# Substitutions in a nanobody against the Pathogenicity locus protein

The target is the Pathogenicity locus protein from the Terrabacteria group.

Target sequence: MKSELTKIPGIGNNMAEHLIKAGYPTIESLKGKSPDDVYAADCAAQGVIVDRCALYCYRLALHYADHGGQLPPNKQNWWDWKG

Starting nanobody, numbered sequentially rather than by an antibody scheme: QLQLVESGGGLVQAGGSMRLSCAASGSISDDLMGWHRQAPGKQRELVAAIILDATTYDDSVKGRFTISRDNTKNTVYLQMNSLKVEDTAVYYCARITESDGRGWYWGQGTQVTVSS

This is the structural model for those sequences.
């Protein structure tokens, strides 16, 4: 059984498990949140400083959740959210 | 030789405020810093954490507790307002260094007791 979080581009099963453990089990739970704070929650839940690429994935994920699954044409991939 | 020294704990009446401090050896600017607590008979649980300017809080303390840090003093703070008896616990400062990035390093803990 697959988490609905994996509908988000760049979020596979491992990253979905990170989000669930960090307290964000659904796309709805991400709405209105700060991706930086989600990253902090992930790090704290895992007990490690998670690879910074996760932050870029969370930036995409928060935009996705806040905009009904829409992403800017030029920012369809997590690496487009570095800056 | 990492060292974390907590201070500021003690006895406080419910509804009161208290600020915990944690002095760290060495720079904390790139580290994950946090506060955990352990009440009698319970597991140690995350209270708050900060990395760069990003923060996370346990739901039970949101709006009442604030984590902050002063990188020039290598010190992390936990401001605790509107304290409740259920906040009674040993509070531990915790650190994950940017260079290692794995596993919490713990301070000795400071007791916070909230009386009704």
């Amino acid at each position: 059984m697959k988490s609905e979080l994996t509908k988000i581009p760049g979020i596979g099963n491992n990253m979905a498990e990170h989000l669930i453990k960090a307290g964000y089990p659904t796309i709805e739970s991400l709405k209105g949140k700060s991706p930086d704070d989600v990253y902090a929650a992930d790090c704290a839940a895992q007990g490690v400083i998670v690879d910074r690429c996760a932050l870029y994935c969370y930036r995409l994920a928060l935009h996705y959740a806040d905009h009904g699954g829409q992403l800017p044409p030029n920012k369809q991939n997590w690496w487009d959210w570095k800056g | 030789q990492l060292q974390l020294v907590e201070s500021g704990g003690g006895l406080v009446q419910a509804g009161g405020s208290m600020r915990l401090s944690c002095a760290a050896s060495g720079s904390i600017s790139d580290d994950l810093m946090g506060w955990h607590r352990q009440a009698p008979g319970k597991q140690r649980e995350l209270v708050a954490a900060i990395i760069l300017d990003a923060t996370t809080y346990d739901d039970s303390v949101k709006g009442r507790f604030t984590i902050s840090r002063d990188n020039t003093k290598n010190t992390v703070y936990l401001q605790m307002n509107s304290l409740k008896v259920e906040d009674t616990a040993v509070y531990y400062c915790a650190r994950i260094t940017e260079s290692d990035g794995r596993g919490w390093y713990w301070g000795q803990g400071t007791q916070v007791t909230v009386s009704s």

All structures and changes in binding here are predictions, not measurements.

## CDR3 and its CDR2 neighbours

What happens on changing the binder's isoleucine 96 to glutamine, where the isoleucine rests against the target's Gly47, Val48 and Ile49?

Prediction: Affinity is much lower than for the starting design, the first parent. The mutant cannot be placed reliably on the target, perhaps because a polar amide suits this nonpolar loop poorly.

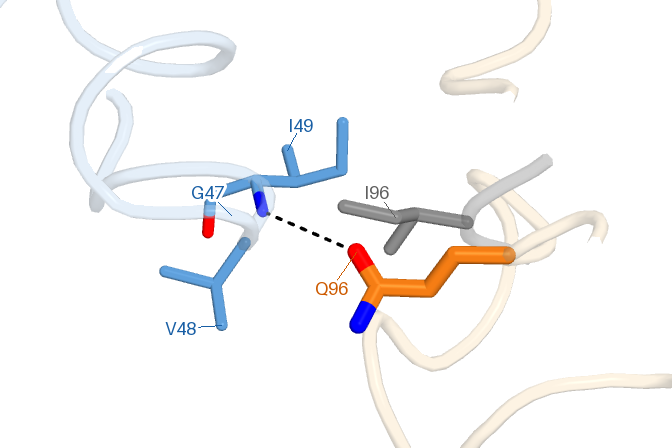
Isoleucine 96 to glutamine, with the old side chain gray, the new one orange, and the target's Gly47, Val48 and Ile49 blue. Dashes in these pictures mark polar contacts in a single prediction; the text counts only contacts that most of the models share.

The binder's Trp104 lies against the target's Ala44 and Gly47. What does tryptophan 104 to glutamine do?

Prediction: The mutant has lower predicted affinity. Gln104 hydrogen-bonds to the target's Gly47 backbone, but other binder contacts with Val48 and Ile49 disappear, including a backbone hydrogen bond from Gly101. The new bond probably cannot make up for a looser CDR3.

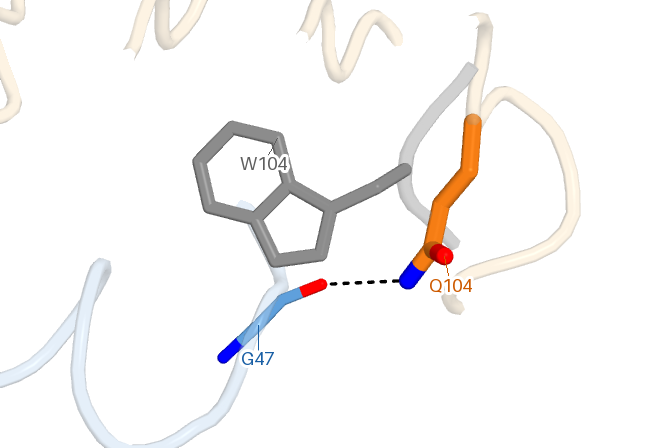
Tryptophan 104 to glutamine near the target's Gly47, with the old binder overlaid on the new pose.

What about alanine 54 to isoleucine together with glycine 103 to leucine? The binder's Ala54 touches the target's Asp36, and its Gly103 forms a backbone-to-backbone hydrogen bond with Gly47.

Prediction: Computed affinity falls sharply, and no dependable binding arrangement emerges. Either larger side chain could crowd a close approach, but the pair does not separate their effects.

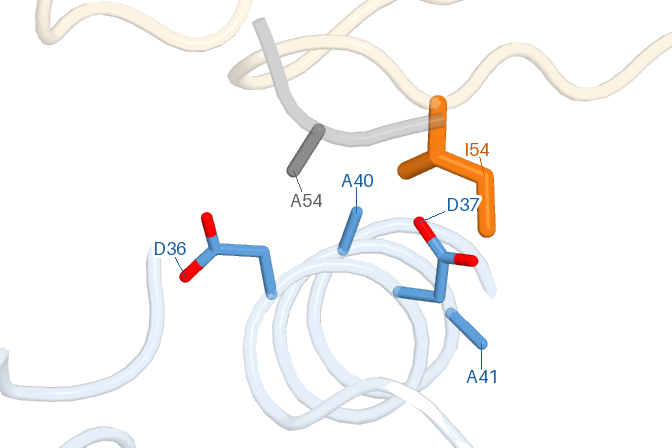
Alanine 54 to isoleucine beside the target's Asp36, Asp37, Ala40 and Ala41.

How does isoleucine 96 to valine fare, at the binder position facing the target's Gly47, Val48 and Ile49?

Prediction: Affinity comes out higher, and this mutant becomes the parent. Val96 packs only against Val48, while the binder's Gly101 and Arg102 lose their contacts with the loop, so the contacts do not explain the gain. A smaller side chain that remains nonpolar may simply fit more easily.

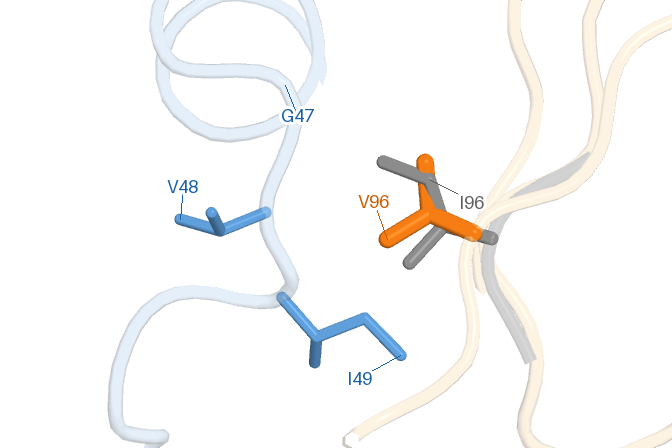
Isoleucine 96 to valine beside the target's Gly47, Val48 and Ile49.

What follows from isoleucine 51 to leucine plus arginine 102 to proline? The parent's Ile51 meets the target's Tyr39, Ala40 and Ile49, while its Arg102 has no lasting contact.

Prediction: Modelled affinity is higher, and both substitutions pass into the parent. Leu51 packs against the target's Tyr39, and Pro102 grazes Gly47 and Val48. The binder's Leu32 gains contact with Ala44 as its Thr56 loses Ala40. Leucine's different branching or proline's stiffness might help, but neither is tested alone.

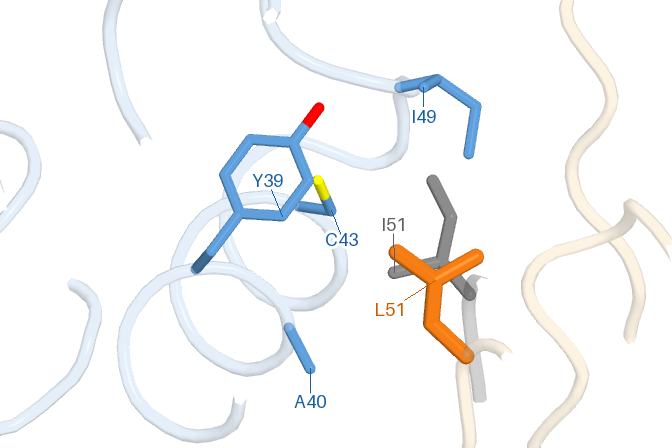
Isoleucine 51 to leucine among the target's Tyr39, Ala40, Cys43 and Ile49.

In this parent, Val96 reaches the target's Gly47, Val48 and Ile49. What is the effect of valine 96 to phenylalanine?

Prediction: Expected affinity is far lower, with no trustworthy model of the complex. The ring is probably too bulky. Taken with glutamine and isoleucine, this suggests that the site prefers a compact, nonpolar side chain.

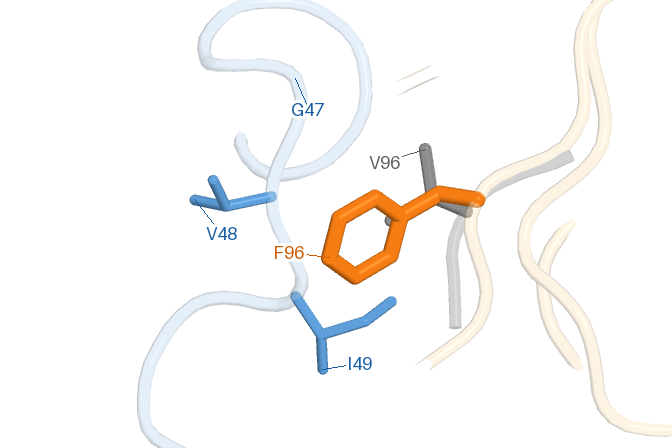
Valine 96 to phenylalanine beside the target's Gly47, Val48 and Ile49.

What if threonine 97 to serine accompanies tryptophan 104 to methionine? The binder's Thr97 brushes the target's Ile49, and its Trp104 both covers Ala44 and hydrogen-bonds to that residue's backbone.

Prediction: The pair gives much lower predicted affinity. Ser97 has no stable contact, Met104 only skims the target's Gly47, and the binder's Gly103 loses its backbone bond to Gly47. CDR3 may have slipped, through either substitution or both.

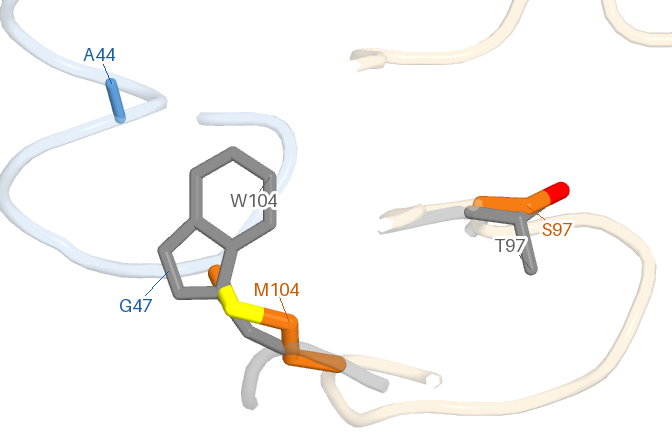
Tryptophan 104 to methionine and threonine 97 to serine, with the target's Ala44 and Gly47.

## CDR2 and the target helix

What does alanine 54 to isoleucine do alone, where the binder's alanine sits against the target's Asp36?

Prediction: Affinity is far below the parent's, and the binder's placement is uncertain. With Gly103 intact, this substitution is enough to do harm, probably because there is little room beside the helix.

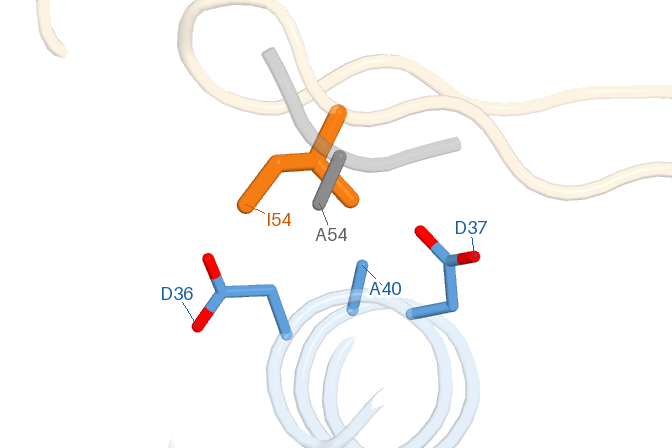
Alanine 54 to isoleucine near the target's Asp36, Asp37 and Ala40.

And alanine 54 to glycine, combined with proline 102 to arginine? The binder's Ala54 contacts the target's Asp36, while its Pro102 lightly touches Gly47 and Val48.

Prediction: Computed affinity rises, making this mutant the parent. Gly54 just reaches the target's Asp36, Asp37 and Ala40, and the restored Arg102 holds no steady contact. The binder's Leu51 adds Ala40 and Cys43, although its Leu32 loses Ala44, its Val96 loses Ile49, and its Asp53 nears the similarly negative Asp36. Removing a methyl group may let CDR2 settle closer, though the effect cannot be separated from that of Arg102.

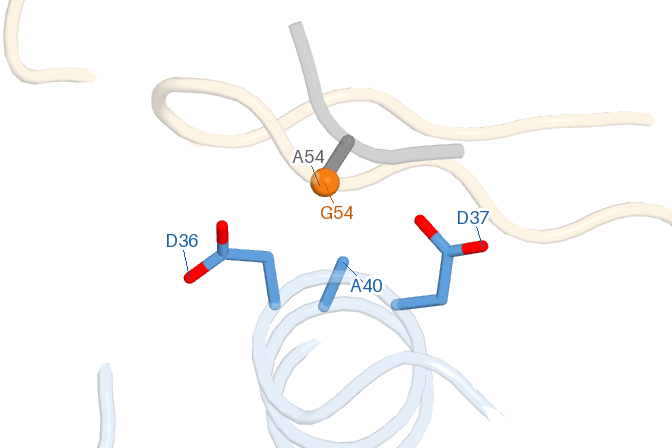
Alanine 54 to glycine near the target's Asp36, Asp37 and Ala40.

The binder's Thr55 makes a backbone hydrogen bond to the target's Asp37, and its Thr56 leans on Ala41. What comes of threonine 55 to lysine with threonine 56 to phenylalanine?

Prediction: Affinity is about the same, so the parent stays. Lys55 keeps the bond and Phe56 keeps the packing, suggesting that neither the charge nor the ring finds a useful new partner.

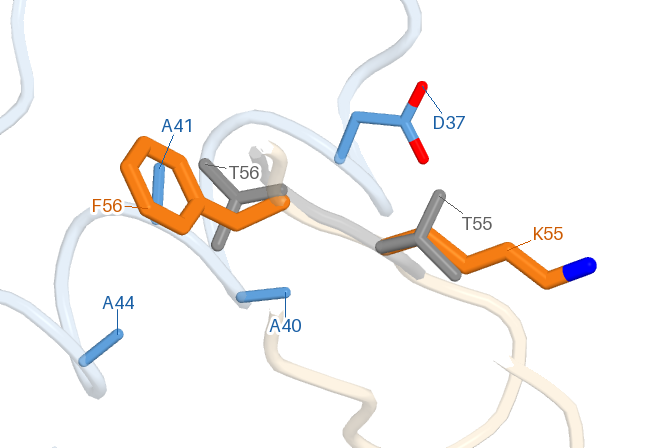
Threonine 55 to lysine and threonine 56 to phenylalanine, with the target's Asp37, Ala40, Ala41 and Ala44.

## Around the target's Ile49 and the adjoining helix

How does the binder respond to aspartate 30 to asparagine in CDR1, where the aspartate only grazes the target's Ile49?

Prediction: Modelled affinity drops steeply. Asn30 makes no persistent contact, and the binder's Glu98 comes away from Ile49. So slight a direct contact hardly explains the loss; the aspartate may help arrange the binder's loops.

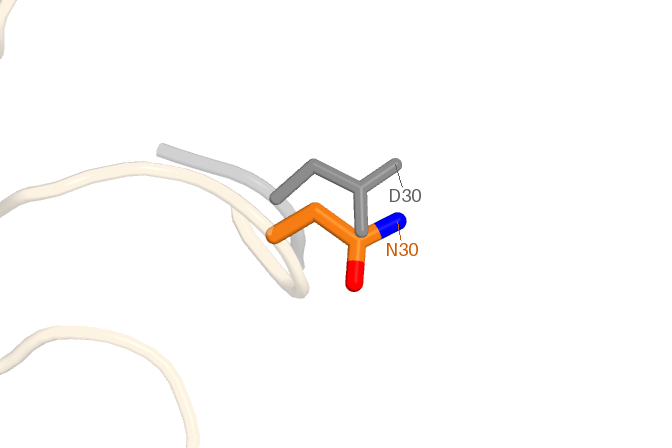
Aspartate 30 to asparagine, with the old binder overlaid on the new pose and no target residue near enough to draw.

What results from leucine 51 to phenylalanine plus glycine 54 to asparagine? The binder's Leu51 nestles against the target's Tyr39, Ala40 and Cys43, and its Gly54 skims Asp36, Asp37 and Ala40.

Prediction: Much lower affinity is expected, and the complex cannot be modelled with confidence. Both substitutions add bulk against the helix, so crowding at either position is plausible.

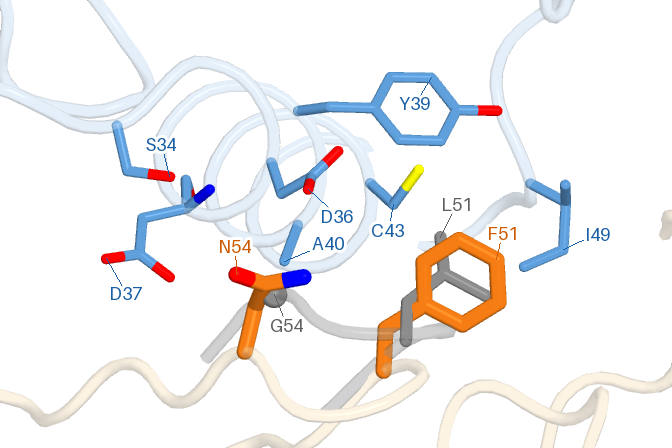
Leucine 51 to phenylalanine and glycine 54 to asparagine, with target residues including Asp36, Asp37, Tyr39, Ala40 and Cys43.

The binder's Glu98 packs against the target's Ile49. What does reversing its charge, glutamate 98 to arginine, bring?

Prediction: This mutant has far lower computed affinity. Arg98 leaves Ile49 and only brushes the target's Ala44 and Gly47, while the binder's Leu51 trades Ala40 for Ile49. As at position 30, losing an acidic residue coincides with losing the Glu98 contact, so that packing or the negative charge may matter.

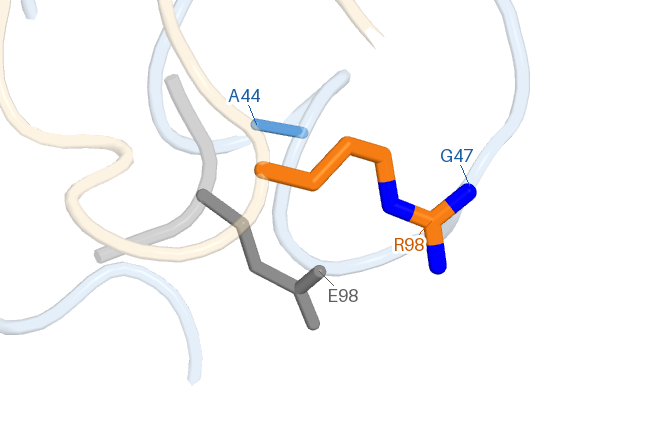
Glutamate 98 to arginine near the target's Ala44 and Gly47, with the old binder overlaid on the new pose.

## The helix face from Asp37 to Ala44

Does threonine 55 to asparagine matter, given this binder residue's backbone hydrogen bond to the target's Asp37?

Prediction: Affinity is essentially unchanged, and the parent is kept. The bond survives as it does with lysine, as expected of an interaction made by the backbone.

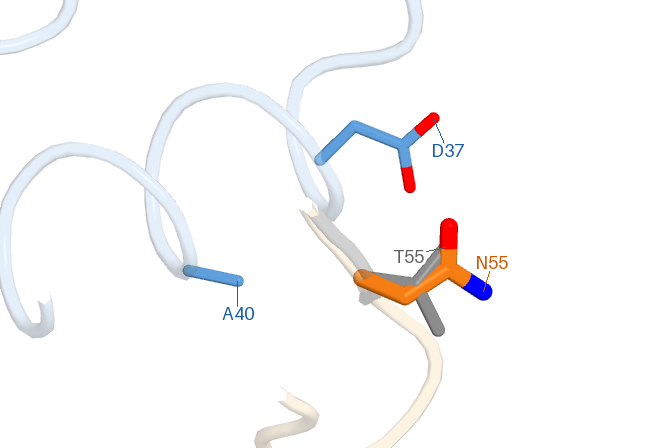
Threonine 55 to asparagine beside the target's Asp37 and Ala40.

What about threonine 56 to tyrosine, where the binder touches the target's Ala41?

Prediction: Modelled affinity holds roughly level, and the substitution is not carried forward. Tyr56 still meets Ala41, and the binder's framework Leu46 gains contact with Ala44. The position seems to have room for a ring without rewarding one.

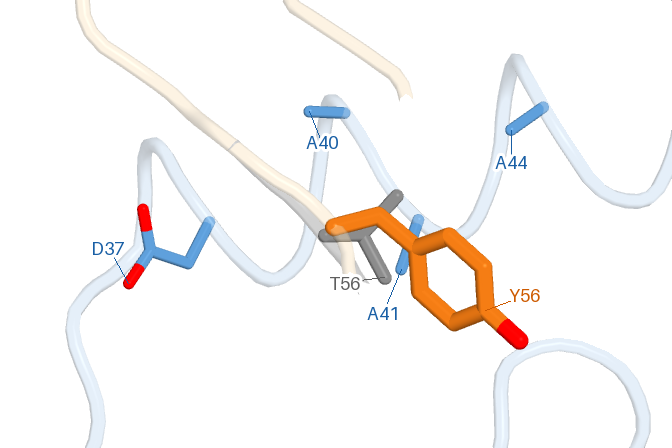
Threonine 56 to tyrosine beside the target's Asp37, Ala40, Ala41 and Ala44.

What happens with leucine 51 to methionine and tryptophan 104 to methionine? The parent's Leu51 contacts the target's Tyr39, Ala40 and Cys43, and its Trp104 rests on Ala44.

Prediction: Affinity is similar, and the parent remains. Met51 meets the target's Tyr39, Ala40 and Ile49, while Met104 scarcely reaches Gly47. The binder's Leu52, Asp53 and Thr56 gain packing on Arg52, Asp36 and Ala40 respectively, but its Val96 loses Gly47 and Val48. Gains in CDR2 may offset losses in CDR3, or Ser97 may account for much of the earlier drop with Met104.

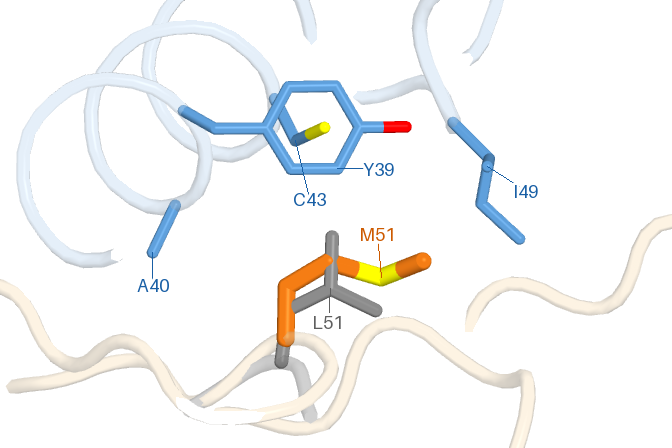
Leucine 51 to methionine among the target's Tyr39, Ala40, Cys43 and Ile49.

## The whole interface

The best design carries isoleucine 51 to leucine, alanine 54 to glycine and isoleucine 96 to valine. Its predicted affinity is much higher than the starting design's, and its interface is modelled with confidence.

Final sequence: QLQLVESGGGLVQAGGSMRLSCAASGSISDDLMGWHRQAPGKQRELVAAILLDGTTYDDSVKGRFTISRDNTKNTVYLQMNSLKVEDTAVYYCARVTESDGRGWYWGQGTQVTVSS

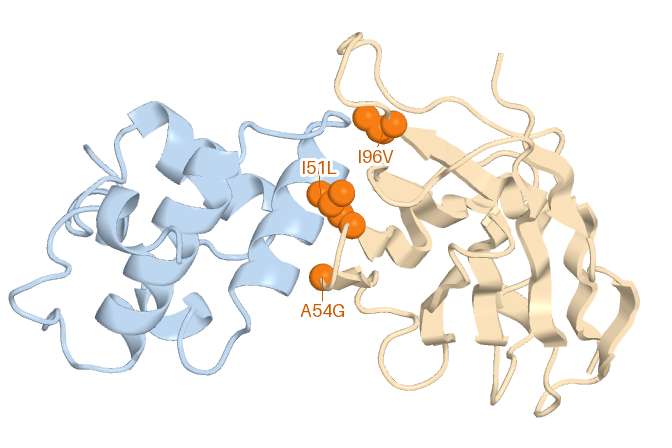
The final complex, with the target pale blue, the binder pale orange, and side chains that differ from the start as orange spheres.

The predictions favor a close, largely nonpolar fit to the target's helix from Asp36 to Ala44 and its loop from Gly47 to Ile49. On the helix, they favor an aliphatic residue such as leucine at binder position 51 and a tiny one at 54. Position 55 bonds through its backbone and, like 56, accepts the larger side chains tried without benefit. The binder's Leu32 bridges the target's Cys43 and Ile49 but is never varied.

Toward the loop, the favored binder has a compact valine at 96, a backbone hydrogen bond from Gly103 to the target's Gly47, and tryptophan at 104 over Ala44. It also retains the acidic Asp30 and Glu98. The predictions argue against glutamine at 96 or 104, a ring at 96 and bulk at 54. Phenylalanine at 51 and leucine at 103 are suspect too, though each is tested only alongside another substitution.